Nanobody mutations against a PilZ domain-containing protein

Target, a PilZ domain-containing protein: MNRLRFLRSPSPAPRPRRFAYPVPWRVDRSAAPHLRLVNDGREPLSGVTVSVAGGSRLRVSGPSSVQPGEAVRASVSGRHPERDTVLVVRWFPPDGREYLWQISL

Starting nanobody binder, numbered sequentially: QVQLQESGGGLVQAGGSLRLSCAASGRTSSINEYGWFRKAPGKEREFVAAISWSDGSTYYADSVKGRFAFSRDNAKNTVYLQMNSLKPEDTAVYYCVATSFVVVHLDTLLAWQYWGQGTQVTVSS

Here is the predicted structure of the unmutated complex.
Amino acid sequence: MNRLRFLRSPSPAPRPRRFAYPVPWRVDRSAAPHLRLVNDGREPLSGVTVSVAGGSRLRVSGPSSVQPGEAVRASVSGRHPERDTVLVVRWFPPDGREYLWQISL
Amino acid sequence: QVQLQESGGGLVQAGGSLRLSCAASGRTSSINEYGWFRKAPGKEREFVAAISWSDGSTYYADSVKGRFAFSRDNAKNTVYLQMNSLKPEDTAVYYCVATSFVVVHLDTLLAWQYWGQGTQVTVSS
Repeated sequence: MNRLRFLRSPSPAPRPRRFAYPVPWRVDRSAAPHLRLVNDGREPLSGVTVSVAGGSRLRVSGPSSVQPGEAVRASVSGRHPERDTVLVVRWFPPDGREYLWQISL
Repeated sequence: QVQLQESGGGLVQAGGSLRLSCAASGRTSSINEYGWFRKAPGKEREFVAAISWSDGSTYYADSVKGRFAFSRDNAKNTVYLQMNSLKPEDTAVYYCVATSFVVVHLDTLLAWQYWGQGTQVTVSS
């Protein structure tokens, strides 16, 4: 199992934290307003939730345990979803820590 | 279930220094990240600095890099912000923050679960 709790190996050391963690999600916007959050990592992600902050409405479908290559779909509606939508993605990789990632459309 | 107590704020002349402290109590074993935010009058809360509890890595807003140093004392569950070369624009209420999440974007206010009451820092010209 992973010997590093939160981030990739410290071999490539000193870096600002902001981009030290390789976020496993690829956001596929090709079918907007329907988004796919694809697990492009190599590990299963558990406890996956997506929520919205802001004025938009959100419908989420897909598994809460997302295997490599699988996706969660989020359908966003509202007046200007691309302007008004902040999504909060939460997940647990096998290291057991809860990750929080905020994205905009 | 985590309480944060800031201390060390006050009035200081431009170019001076202050050291802020934040003592954590309660269920602190679950905390992954500590940080500082600040709110100046008429402005939104702004990320200042963060420290990863597991490995001590520190991160700073560009506006404070090279002037502020964030450190920790694991035994006392206390974090410190050394603020040097203070400028009038550093005047703000400084909030100690903490979270059990691994925060990907450090300026995400919603990610910080616990907030102190704040301590005033005033830098006079």

All structures here, and every gain or loss in binding, are computed estimates rather than measurements.

Problem: Is Ala111Gly predicted to make the starting binder less effective?

Solution: Yes, less effective. Ala111, in the binder's CDR3 loop, rests against target Leu100. Glycine removes its methyl group, and no reliable pose emerges, so this design may depend on that contact. The start remains the running best, on which candidates are built until one beats it.

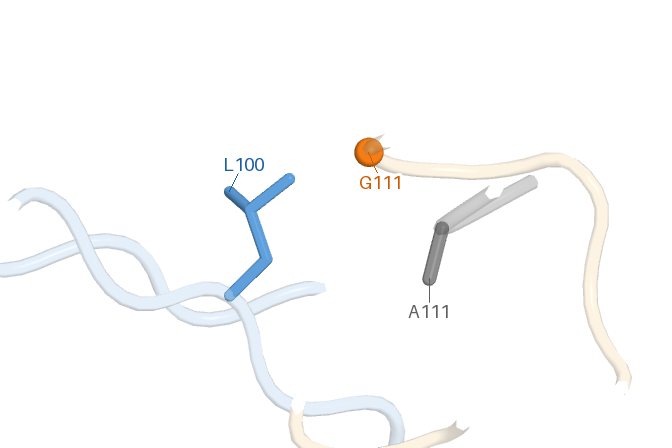
Ala111Gly beside target Leu100, with the old side chain gray, the new one orange and target residues blue. Only one of the repeated predictions is pictured each time, with dashes for its possible hydrogen bonds; only those that persist from model to model count as bonds in the text.

Problem: Is the Phe101Met+Val102Leu+Leu106Ile version predicted to bind better than the running best?

Solution: No, far more poorly. In CDR3, Phe101 lies against target Arg90, Glu98 and Leu100, and Leu106 against target Arg17. Binder Val102 touches target Arg97 and Tyr99 and forms backbone hydrogen bonds with Glu98 and Leu100. The candidate's placement is uncertain, and no single mutation can be blamed.

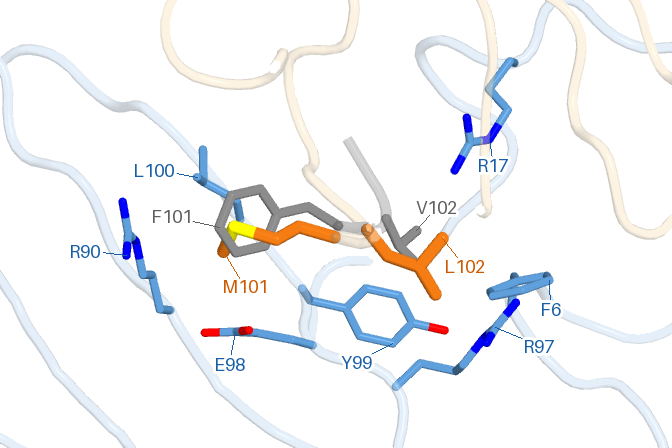
Val102Leu and Phe101Met laid onto the earlier pose, near target Arg90, Arg97, Glu98, Tyr99 and Leu100.

Problem: Does Val102Thr make this a better binder in the prediction?

Solution: No, a worse one. Threonine keeps valine's branched shape but swaps a methyl for a hydroxyl, and the pose becomes unreliable. The spot against target Arg97 and Tyr99 probably prefers a nonpolar group.

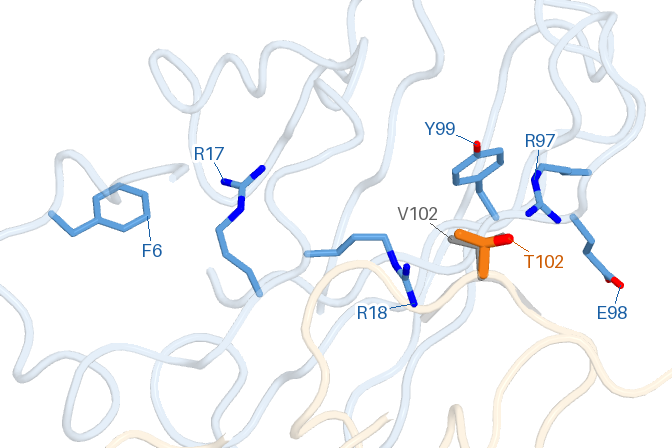
Val102Thr with target Arg97, Glu98 and Tyr99.

Problem: Does the Val103Gly variant gain or lose predicted affinity?

Solution: It loses a great deal. Binder Val103 only grazes target Leu100, so contacts hardly explain why no dependable pose remains. Glycine may loosen the CDR3 backbone between two residues that hydrogen-bond to the target's strand.

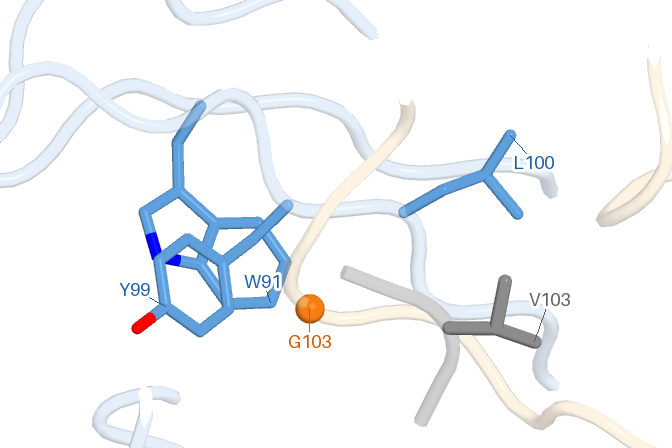
Val103Gly laid onto the earlier pose, near target Trp91, Tyr99 and Leu100.

Problem: Is Asn32Leu expected to strengthen the binder's hold?

Solution: No, predicted binding weakens. Asn32, in CDR1, hydrogen-bonds to target Arg97. Leucine's side chain cannot do this, which may be why the candidate has no well-defined placement.

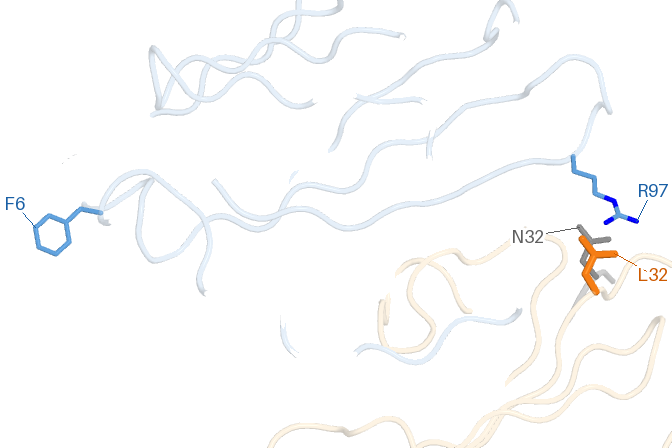
Asn32Leu near target Phe6 and Arg97.

Problem: Does Phe101Gly+Val104Ala+Thr108Ser render the binder less effective, as modelled?

Solution: Yes, much less. Binder Val104 nestles against target Tyr21, Val23 and Trp101, with a backbone hydrogen bond to Leu100, while binder Thr108 touches target Gln102. All three mutations shrink CDR3 side chains, and their combined loss of packing may explain the uncertain pose.

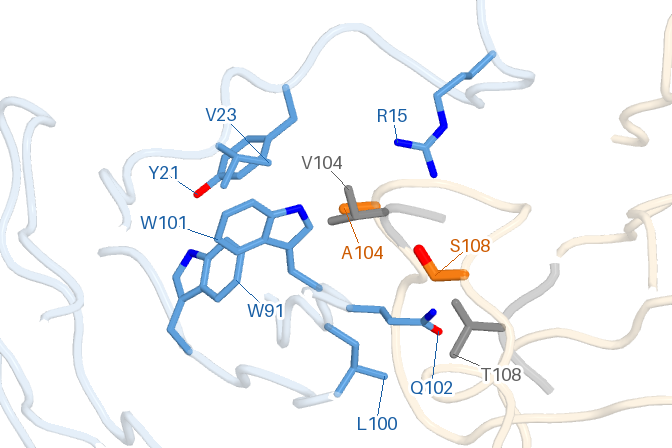
Val104Ala and Thr108Ser near target Tyr21, Val23, Trp101 and Gln102.

Problem: Would you expect the Val104Lys version to outperform the running best?

Solution: No, it is predicted to bind far more poorly, with no trustworthy pose. Lysine brings a long, charged chain to the hydrophobic patch of target Tyr21, Val23 and Trp101, where burying a charge is probably costly.

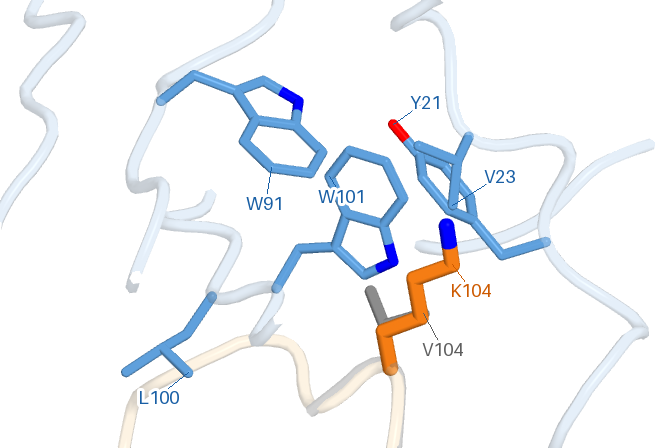
Val104Lys laid onto the earlier pose, near target Tyr21, Val23 and Trp101.

Problem: Does Phe101Ser+Val103Leu+Thr108Met make a better binder by computation?

Solution: Yes, a far better one, and it becomes the running best. Binder Ser101 gives up target Arg90 but still touches Glu98 and Leu100, adding a hydrogen bond to Glu98. Binder Leu103 sits firmly against target Leu100, and the longer Met108 reaches target Val88 as well as Gln102. Binder His105 gains contact with target Gln102, while Ala111 loses its packing on Leu100. This candidate alone cannot apportion the credit.

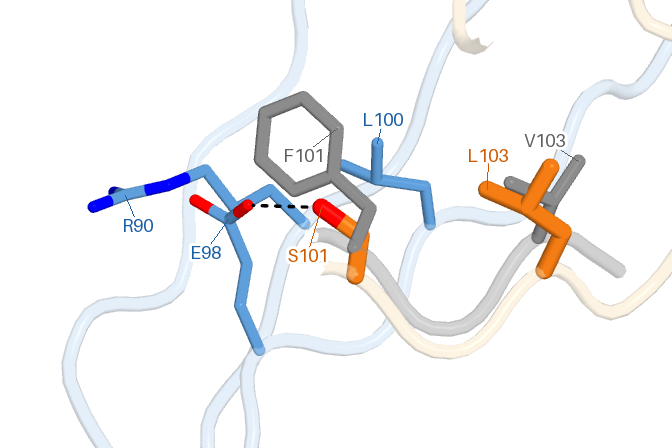
Phe101Ser and Val103Leu with target Arg90, Glu98 and Leu100.

Problem: Tell me whether Ser101Phe gains or loses predicted affinity.

Solution: It loses affinity. Restored phenylalanine touches target Glu98 and Leu100 but lacks serine's hydrogen bond. Binder Ser54 gains a hydrogen bond to target Arg97, while Val104 loses a backbone bond to target Arg18 and His105 leaves target Gln102. This reversal suggests that serine contributed to the preceding gain.

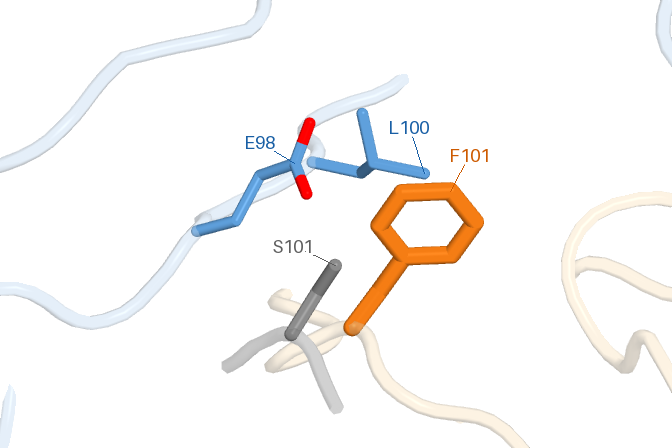
Ser101Phe with target Glu98 and Leu100.

Problem: Does Ala111Gly strengthen the modelled hold of the current running best?

Solution: Yes, it strengthens predicted binding and is carried forward. Alanine now only brushes target Leu100, as does glycine. Binder Met108 gains contact with that leucine, though His105 loses target Gln102. Removing the methyl may make room for methionine, which would explain why the same mutation hurt the starting design.

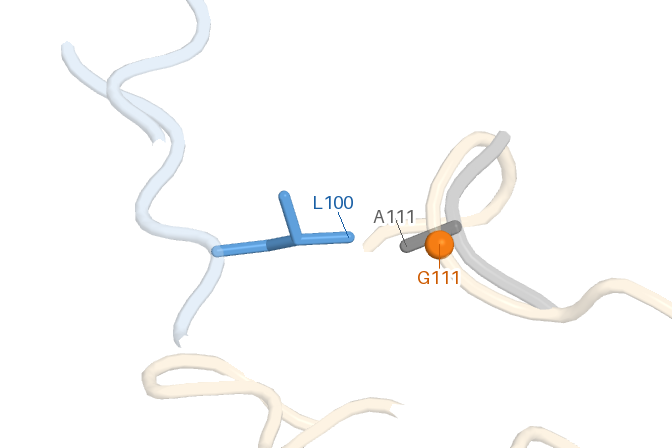
Ala111Gly beside target Leu100.

Problem: Is Ser101Asn predicted to leave the binder less effective?

Solution: Yes, far less. Asparagine still touches target Leu100, but the hydrogen bond to Glu98 disappears. Polarity alone seems insufficient, and serine's short reach may matter.

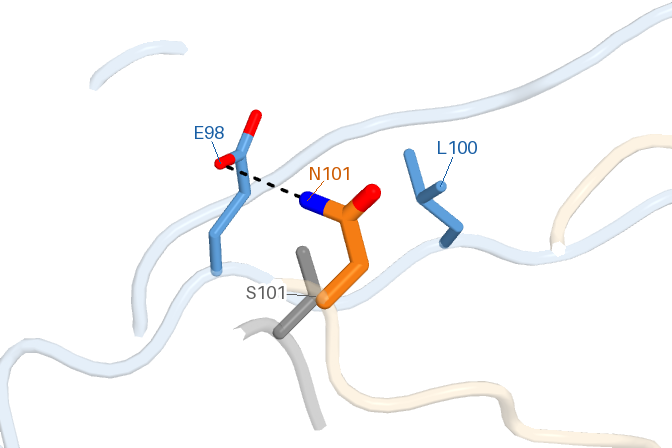
Ser101Asn with target Glu98 and Leu100.

Problem: Is the Glu33Lys+Leu103Glu+Asp107Lys version a better predicted binder than the running best?

Solution: No, a far poorer one, without a reliable pose. Binder Glu33 in CDR1 forms a salt bridge with target Arg18. Binder Asp107 in CDR3 forms another with target Arg15 and touches Pro16. Lysines would repel both arginines, while Glu103 puts charge against target Leu100. Any of these could contribute.

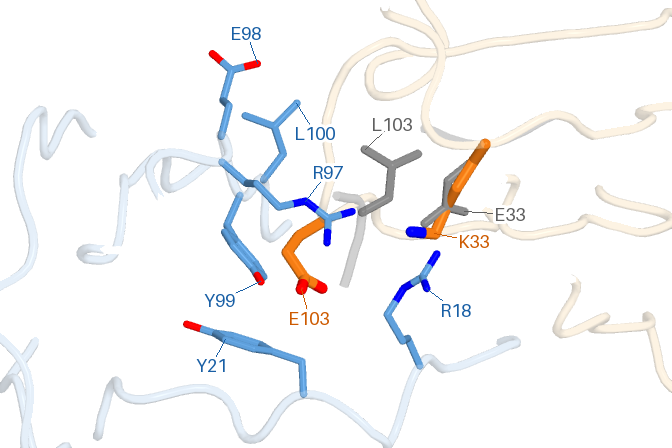
Leu103Glu and Glu33Lys laid onto the earlier pose, near target Arg18 and Leu100.

Problem: Does Ser101Trp make this a better binder in the model?

Solution: No, a much worse one. Tryptophan hydrogen-bonds to target Glu98 and lies against Glu98 and Leu100, but binder Leu106 loses its backbone bond to target Pro16. Bonding to Glu98 is apparently not enough. With phenylalanine and asparagine also trailing serine, small size seems important.

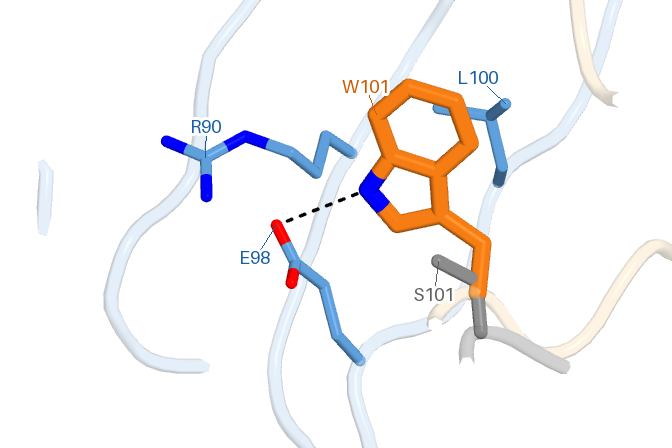
Ser101Trp with target Arg90, Glu98 and Leu100.

Problem: Does the Leu103Tyr+Val104Leu+Gly111Lys variant gain or lose computed affinity?

Solution: It loses heavily, and its placement is uncertain. Binder positions 103 and 111 both border target Leu100, while Val104 fits against target Val23 and Trp101. All three side chains grow, so crowding is plausible, though their effects cannot be separated.

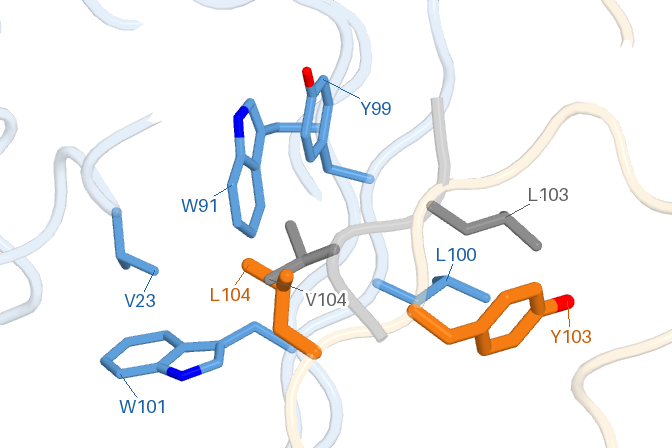
Val104Leu and Leu103Tyr near target Val23, Leu100 and Trp101.

Problem: Is Tyr59Trp+Leu106Glu+Asp107Asn expected to tighten the binder's grip?

Solution: No, predicted binding is far weaker, and the pose shifts. In CDR2, Tyr59 skims target Arg17 and Arg18, whereas tryptophan finds no lasting contact. Binder position 106 trades its backbone bond with target Pro16 for contact with Arg3. Uncharged Asn107 forfeits the Arg15 salt bridge and only grazes target Met1 and Gln102. Binder Asn32, Glu33 and Phe47 also lose their links to target Arg97, Arg18 and Pro16, respectively. The mutations may together unseat the arginine-rich loop.

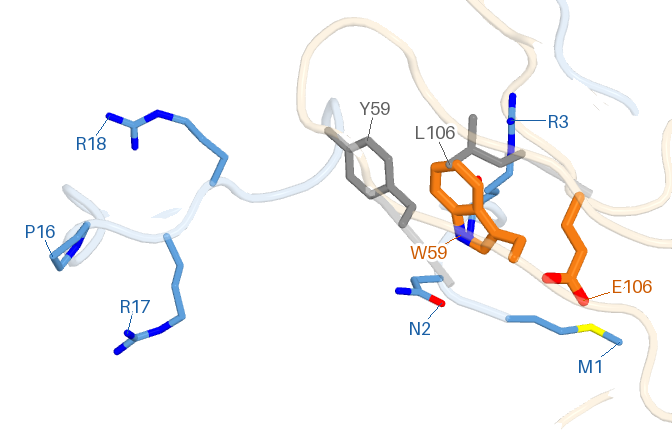
Leu106Glu and Tyr59Trp near target Arg3, Pro16, Arg17 and Arg18.

Problem: Does Val102Leu render the binder less effective, by prediction?

Solution: Yes, less effective. Leucine keeps valine's contacts and adds target Phe19, and binder Tyr59 gains a hydrogen bond to the target's Arg18 backbone. However, binder Asn32 loses its bond to target Arg97, perhaps because the larger side chain nudges that arginine.

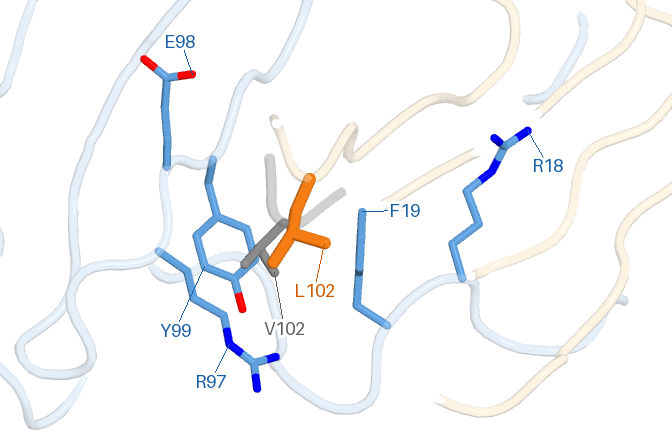
Val102Leu with target Phe19, Arg97, Glu98 and Tyr99.

The best design overall carries Phe101Ser+Val103Leu+Thr108Met+Ala111Gly and is predicted to bind far better than the start: QVQLQESGGGLVQAGGSLRLSCAASGRTSSINEYGWFRKAPGKEREFVAAISWSDGSTYYADSVKGRFAFSRDNAKNTVYLQMNSLKPEDTAVYYCVATSSVLVHLDMLLGWQYWGQGTQVTVSS

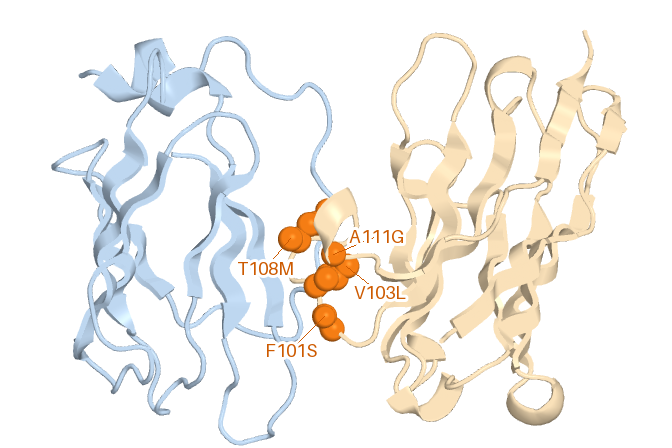
The final complex, with the target pale blue, the binder pale orange and side chains that differ from the start as orange spheres.

The predictions favor a CDR3 that runs along the target's Glu98 to Gln102 stretch, held by backbone hydrogen bonds from binder positions 102 and 104. Both suit valine: small, branched and nonpolar. Binder position 101 favors a small serine bonding to target Glu98. Leucine at 103 and methionine at 108 cover target Leu100, with methionine also reaching Val88 and Gln102, although neither mutation was tested alone. Glycine at 111 helps in that setting.

Around this core, the favored design pairs binder Glu33 and Asp107 with target Arg18 and Arg15, and hydrogen-bonds Asn32 to target Arg97 and His105 to target Trp101. Binder Phe47 and the Leu106 backbone hold target Pro16.

The predictions argue against larger side chains at binder position 101, threonine or leucine at 102, glycine at 103, lysine at 104 and leucine at 32. Removing the acidic partners of the target's arginines also looks unfavorable, though that evidence comes only from combined mutations.